Student: What is the target, and where does the binder sit?

Tutor: It is a nucleoside diphosphate kinase from Verrucomicrobiota. The binder, a 90-residue miniprotein, covers a site of helices and loops with both greasy and polar side chains. All structures and binding effects here are computed, not measured.

Student: The target sequence is MEETLIILKPDCMEKRIAGEVISRFEKAGFDIVASKIMQLDGSILREHYAHVADKPFFPEIEAFMSSCPVMPMILSGDDVIAKVRELLGPTNSQEAPAGTIRGDLGTDMMRNVVHASDGPDTAAVEKKRFFPEL

The starting binder is SLEGKLEEYSEEEVVEFMRNASNKEVRRFLKRLEADELYEVRQYLKRKVDSERLKENINIISNAVFAEAYYSPEEARRKAVQIIEKRLGQ

Structure prediction before any mutation:
């Protein structure tokens, strides 16, 4: 059964909509394999966002993603990587249609409720990054 | 309208333009800017933010700037332009 890594981002946690987001995952038929509450720091964020870690805007991403504890989760299901991304909608919440998580609950491109792995290789790397104990 | 290179204008000239120009003029201006220039304009506005118009324009530019973090290099510029067009096309 395919697995993906998602993170309920600080906007999700601060708006207190984690329950609604999790409910949508369960209603879509995904199994929750793992979850935890985690404070992100600069080390893991520079690793996760390595492709832009040297950009002048990166400190803003770092400040946002570390602004409160977040909830990484591993979800499983048939074709779960693609199905989670369909349920979330486009990355920019302002372009996401109603009915998607980001269209209903998101604010913008950075404050888009949920991070989700974009492919199988990325999912494998990100699962180890956020759940090295498994 | 600001039609020259960004370096030809003072921060205050850019902020005043962004505060007062029409959405059409702002859209045309922002679409000509490279990613680093968009970031620079965003920082100019953040230092002087004193109106809802500037807050809205900061939000638009921020989405355009952060596309690089969430899209491939090939897609990031196109997404930035799409954001600018959609938000300032009305």
């Amino acid at each position: 059964m395919e697995e993906t890594l998602i993170i309920l981002k600080p906007d999700c946690m601060e708006k207190r909509i984690a329950g609604e987001v999790i409910s949508r995952f369960e209603k879509a038929g995904f199994d929750i394999v793992a979850s935890k509450i985690m404070q992100l720091d600069g080390s893991i964020l520079r690793e996760h966002y390595a492709h832009v870690a040297d950009k002048p805007f990166f400190p803003e991403i770092e400040a946002f993603m570390s602004s409160c504890p977040v909830m990484p989760m591993i979800l499983s299901g048939d074709d779960v990587i693609a199905k989670v991304r369909e349920l979330l909608g486009p990355t920019n919440s302002q372009e996401a249609p109603a009915g998607t998580i980001r269209g209903d609950l998101g604010t913008d491109m950075m404050r888009n409720v949920v991070h989700a792995s974009d492919g199988p290789d990325t999912a494998a790397v990100e699962k180890k990054r956020f759940f090295p104990e498994l | 309208s600001l039609e020259g290179k960004l370096e030809e204008y003072s921060e205050e000239e850019v902020v005043e333009f962004m505060r007062n120009a029409s959405n059409k003029e702002v859209r045309r201006f922002l679409k000509r800017l490279e990613a680093d220039e968009l970031y620079e304009v965003r920082q100019y506005l953040k230092r002087k933010v004193d109106s809802e118009r500037l807050k809205e324009n900061i939000n638009i530019i921020s989405n355009a700037v952060f596309a690089e973090a969430y899209y491939s290099p090939e897609e990031a510029r196109r997404k930035a332009v799409q954001i600018i067009e959609k938000r300032l096309g009305q």

Each round makes a substitution in the parent, the best design so far. What does phenylalanine 66 to leucine do, in the binder's fourth helix?

Tutor: Predicted binding is about unchanged, so the parent stays. Leucine still touches the target's Phe57 and Ile61 but leaves Glu60 and Met110. Polar links to target Glu60 and Gln94 also disappear, at surprisingly little cost.

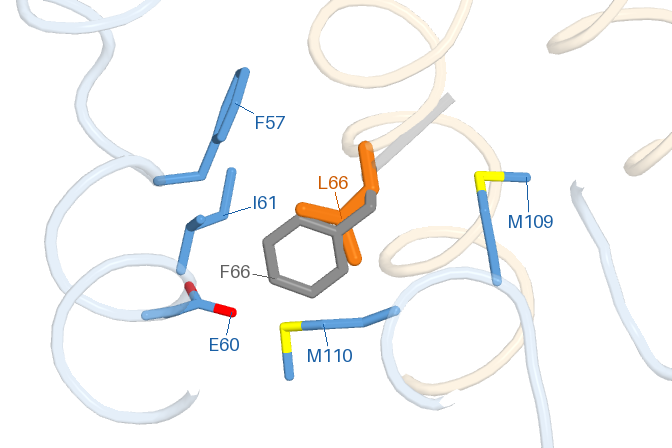
Phenylalanine 66 to leucine, with the old side chain gray, the new one orange, and target Phe57, Glu60, Ile61, Met109 and Met110 blue. Only one of the repeated predictions is pictured each time, with dashes for its possible hydrogen bonds; only those that persist from model to model count as bonds in the text.

Student: And alanine 67 to glutamate, next door?

Tutor: That design is predicted to bind more weakly and is dropped. Both residues touch the target's Met109, but binder Asn63 and Tyr71 lose their contacts with it. A charge probably suits this greasy neighbour poorly.

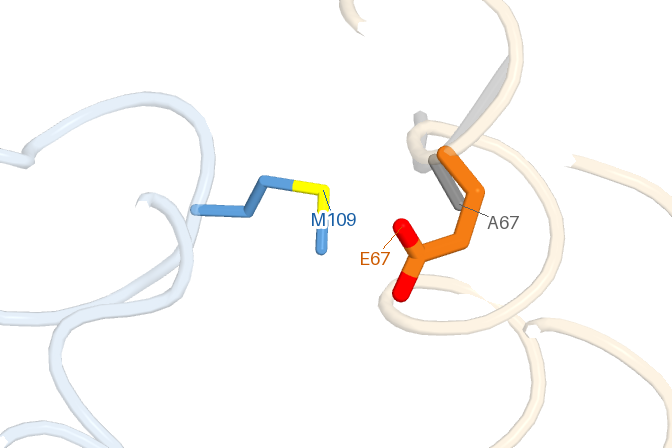
Alanine 67 to glutamate, beside target Met109.

Student: What about alanine 69 to serine, on the same helix?

Tutor: The prediction is weaker binding, so alanine stays. The backbone hydrogen bond to target His51 survives, and the contacts show no cause. Perhaps a hydroxyl is unwelcome in largely nonpolar surroundings.

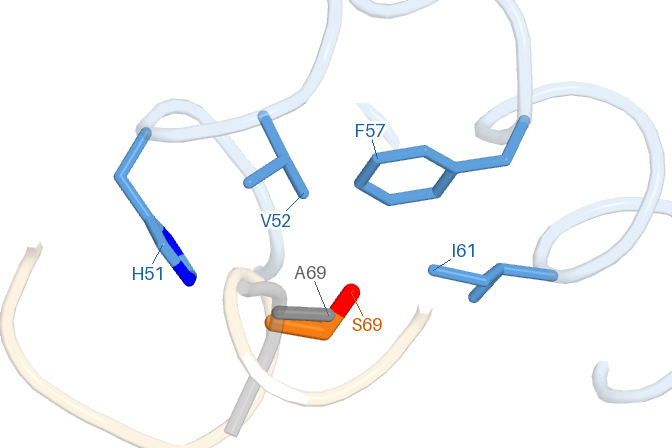
Alanine 69 to serine, near target His51, Val52, Phe57 and Ile61.

Student: Leucine 2 to methionine, in the binder's opening loop?

Tutor: It is predicted to bind more tightly and becomes the parent. Neither residue makes lasting contact with the target, so the interface doesn't explain the gain.

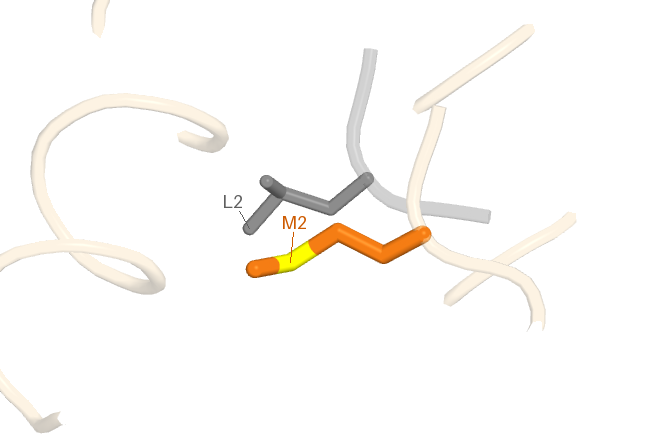
Leucine 2 to methionine, with no target residue close enough to show.

Student: How does lysine 86 to arginine fare, in the fifth helix?

Tutor: Computed binding hardly moves, and lysine is kept. Either positive side chain only grazes the target's Glu95.

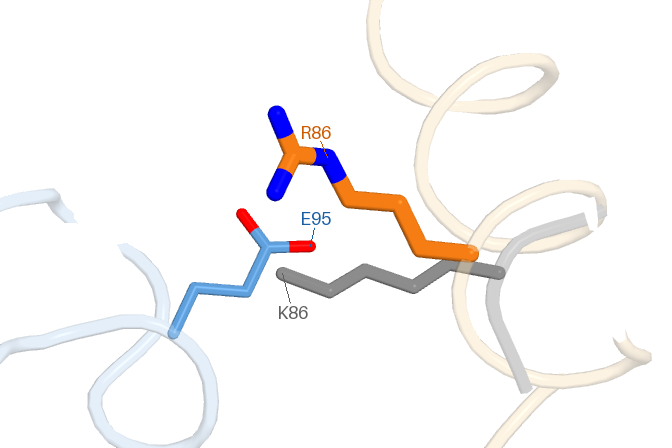
Lysine 86 to arginine, near target Glu95.

Student: And alanine 69 to methionine?

Tutor: This one is predicted to bind more tightly, making it the new parent. Alanine offered just its backbone bond to target His51. Methionine keeps that and reaches the target's Tyr49, Ile61 and Met110. Filling this hydrophobic pocket apparently outweighs losses elsewhere, including binder Lys46's salt bridge to target Glu60.

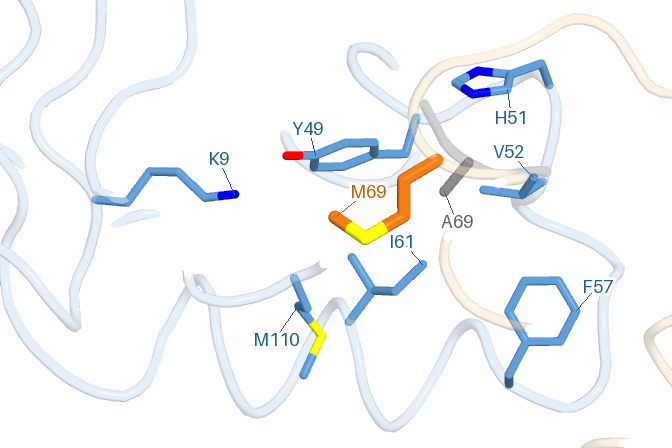
Alanine 69 to methionine, among target Tyr49, His51, Ile61 and Met110.

Student: What happens with glutamate 68 to proline, just before it?

Tutor: The design is predicted to bind more weakly and is set aside. Proline keeps the backbone bond to target His51 and the contact with Phe57, but gives up the salt bridge to Lys55. Binder Phe66 also slips off target Met109. Proline lacks a backbone NH and may strain the helix.

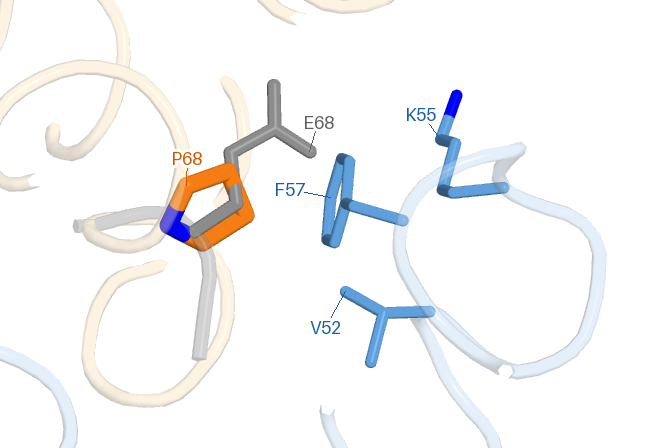
Glutamate 68 to proline, near target Val52, Lys55 and Phe57.

Student: Tyrosine 70 to lysine, at that helix's end?

Tutor: Predicted binding is far weaker, so tyrosine remains. In the parent, it lies against the target's Thr91 and Met109 and hydrogen-bonds to Lys9, Asn112 and the Met109 backbone. Lysine retains only the Thr91 contact and brings a positive charge close to target Arg85. Lost bonds and repulsion probably both hurt.

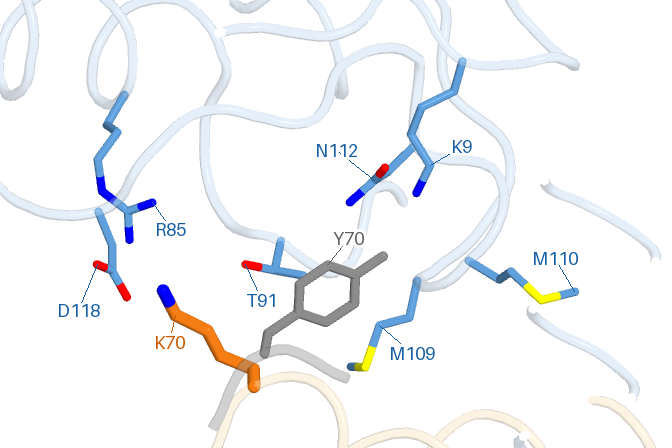
Tyrosine 70 to lysine, near target Lys9, Arg85, Thr91, Met109 and Asn112.

Student: What about glutamate 68 to alanine?

Tutor: It is predicted to bind more tightly and takes over as parent. The salt bridge to target Lys55 goes, while the His51 backbone bond and Phe57 contact persist. Binder Ala35 now meets target Phe57, and binder Ala67 meets target Met109. A small, helix-friendly residue may let the binder settle closer. The bridge seems dispensable, so proline's trouble was more likely its backbone.

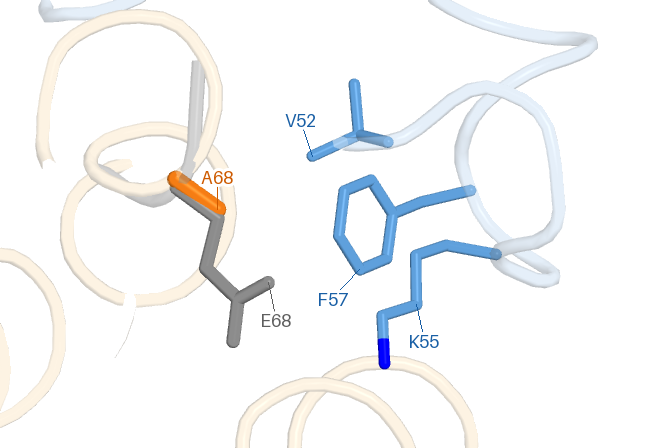
Glutamate 68 to alanine, near target Val52, Lys55 and Phe57.

Student: And arginine 42 to tyrosine, in the third helix?

Tutor: Weaker binding is predicted, and arginine stays. Tyrosine touches and hydrogen-bonds to the target's Glu60 but cannot replace the salt bridge, so this charge pair seems worth having. Binder Phe66 also loses target Met109.

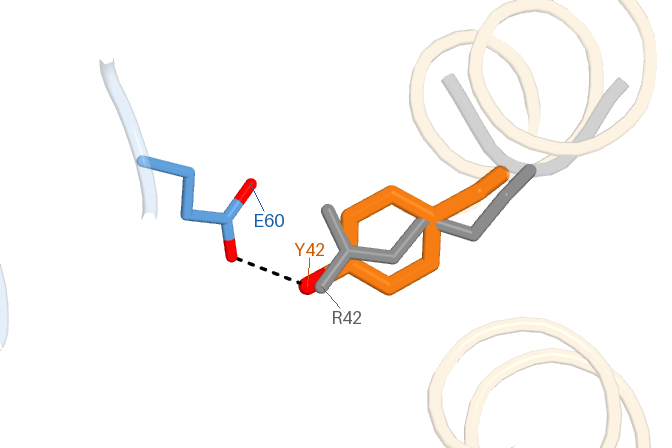
Arginine 42 to tyrosine, beside target Glu60.

Student: Glutamate 56 to lysine, early in the fourth helix?

Tutor: The charge reversal leaves predicted binding much the same, and the parent stands. Neither side chain consistently reaches the target.

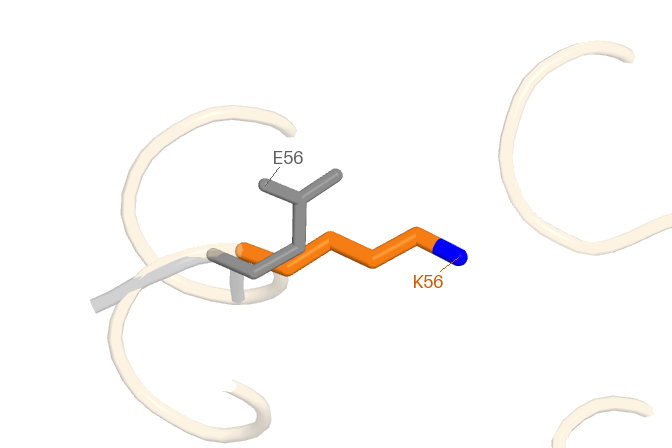
Glutamate 56 to lysine, with no target residue close enough to show.

Student: How about alanine 35 to valine, in the third helix?

Tutor: The two are predicted to bind about equally, so alanine is retained. Both rest against the target's Phe57, and the extra bulk finds no new partner.

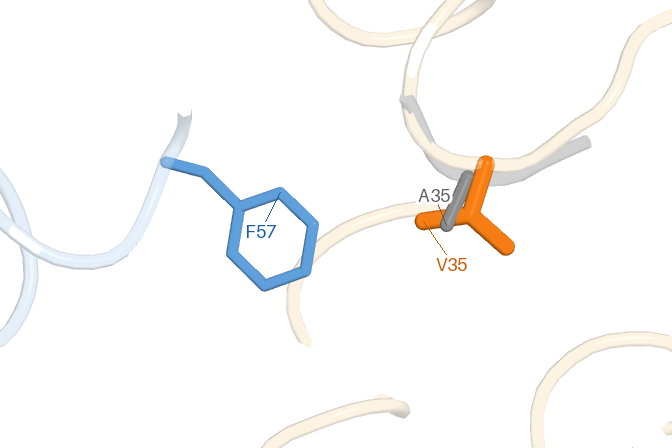
Alanine 35 to valine, beside target Phe57.

Student: What does phenylalanine 66 to leucine do in the current parent?

Tutor: Now it is predicted to bind far more weakly and is discarded. The ring spans the target's Phe57, Glu60, Ile61, Met109 and Met110, whereas leucine reaches only the methionines. Hydrogen bonds from binder Tyr39 and Asn63 vanish too. In the starting design, leucine could still touch target Phe57 and Ile61. The intervening substitutions may have produced a fit that depends more on the ring.

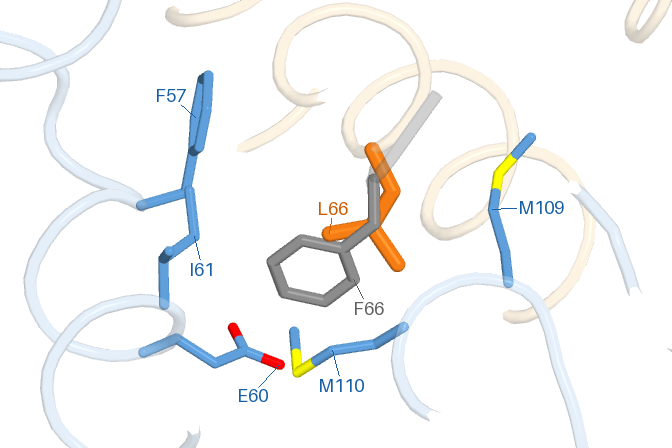
Phenylalanine 66 to leucine, among target Phe57, Glu60, Ile61, Met109 and Met110.

Student: And methionine 69 to leucine?

Tutor: Binding is predicted to weaken, so methionine stays. Leucine keeps the target's Tyr49, Ile61 and His51 but misses Met110, and binder Ala35, Ala67 and Ala68 lose contacts. The pocket seems to prefer a longer, unbranched chain.

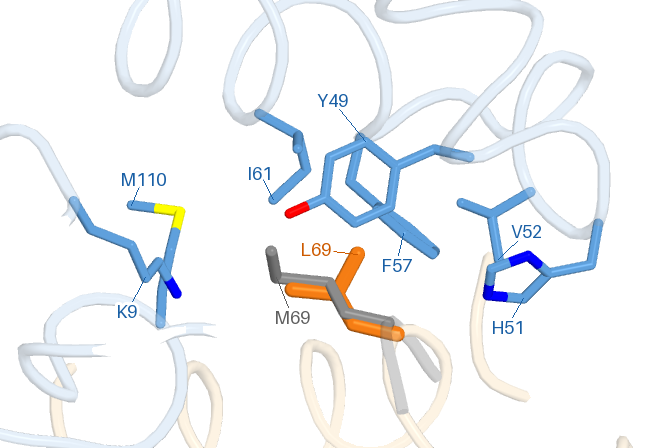
Methionine 69 to leucine, among target Tyr49, His51, Ile61 and Met110.

Student: Phenylalanine 66 to isoleucine?

Tutor: It is predicted to bind much more weakly, leaving the parent in place. Isoleucine holds the target's Met109 and Met110 but falls short of Phe57, Glu60 and Ile61. Binder Tyr39 also loses its hydrogen bond to target Glu60.

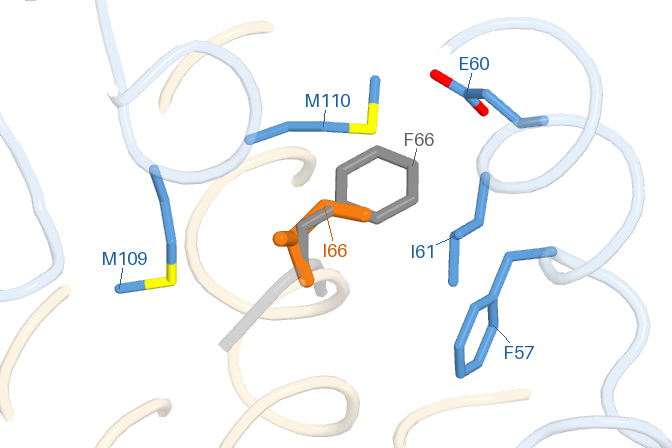
Phenylalanine 66 to isoleucine, among target Phe57, Glu60, Ile61, Met109 and Met110.

Student: What about alanine 67 to valine?

Tutor: Predicted binding stays level, and alanine is kept. Valine still touches the target's Met109. Binder Lys86 gains a salt bridge to target Glu95, while binder Asn63 and Arg87 lose hydrogen bonds to the target's Met109 backbone and Gln94, respectively. These shifts may cancel out.

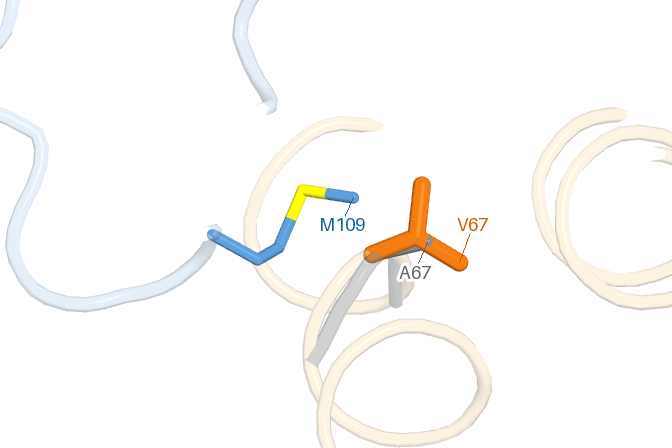
Alanine 67 to valine, beside target Met109.

Student: And phenylalanine 66 to valine?

Tutor: Far weaker binding is predicted, so phenylalanine remains. Valine reaches only the target's Met109 and Met110, and binder Tyr39 again loses its bond to target Glu60. In this parent, being hydrophobic appears insufficient without the ring's reach.

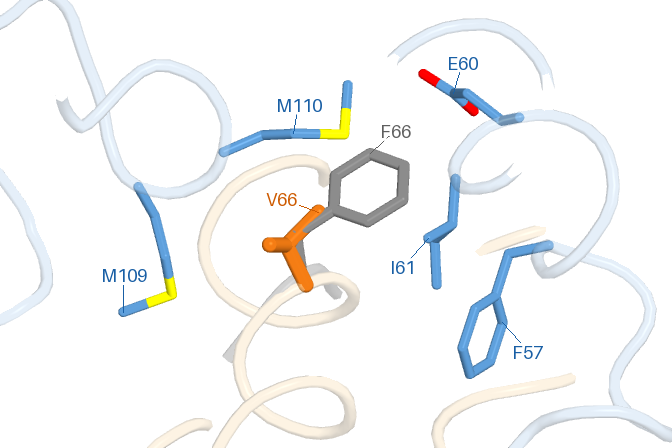
Phenylalanine 66 to valine, among target Phe57, Glu60, Ile61, Met109 and Met110.

Student: Which design comes out best overall?

Tutor: The one combining leucine 2 to methionine, alanine 69 to methionine and glutamate 68 to alanine. It is predicted to bind far more tightly than the start, with a confidently modelled interface.

Its sequence is SMEGKLEEYSEEEVVEFMRNASNKEVRRFLKRLEADELYEVRQYLKRKVDSERLKENINIISNAVFAAMYYSPEEARRKAVQIIEKRLGQ

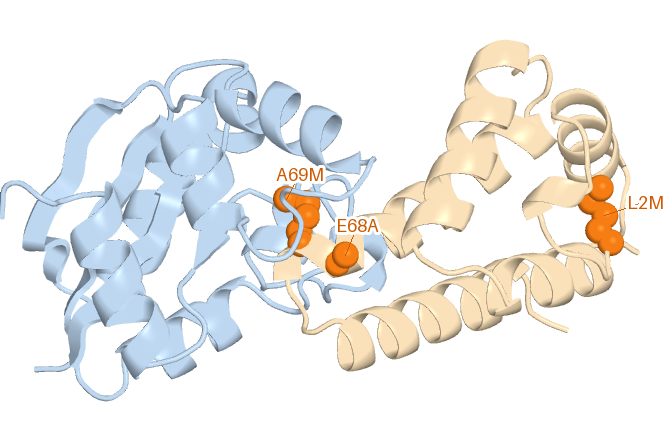
The final complex, with the target pale blue, the binder pale orange and the side chains that differ from the start as orange spheres.

Student: So what does this target want from a binder?

Tutor: The predictions favor a fourth helix that fills the hydrophobic patch. They favor phenylalanine at binder position 66, spanning target Phe57 to Met110, and methionine at 69, reaching target Tyr49, Ile61 and Met110. At 70 they favor tyrosine, which combines ring contact with hydrogen bonds to target Lys9 and Asn112. Small nonpolar residues suit 67, alanine suits 68, and arginine at 42 pairs with target Glu60. Binder Tyr39 and Asn63 add hydrogen bonds, though neither is varied here.

The predictions discourage smaller aliphatic residues at 66 in the improved interface, serine or leucine at 69, glutamate at 67, proline at 68, tyrosine at 42, and lysine at 70, where its charge sits near target Arg85.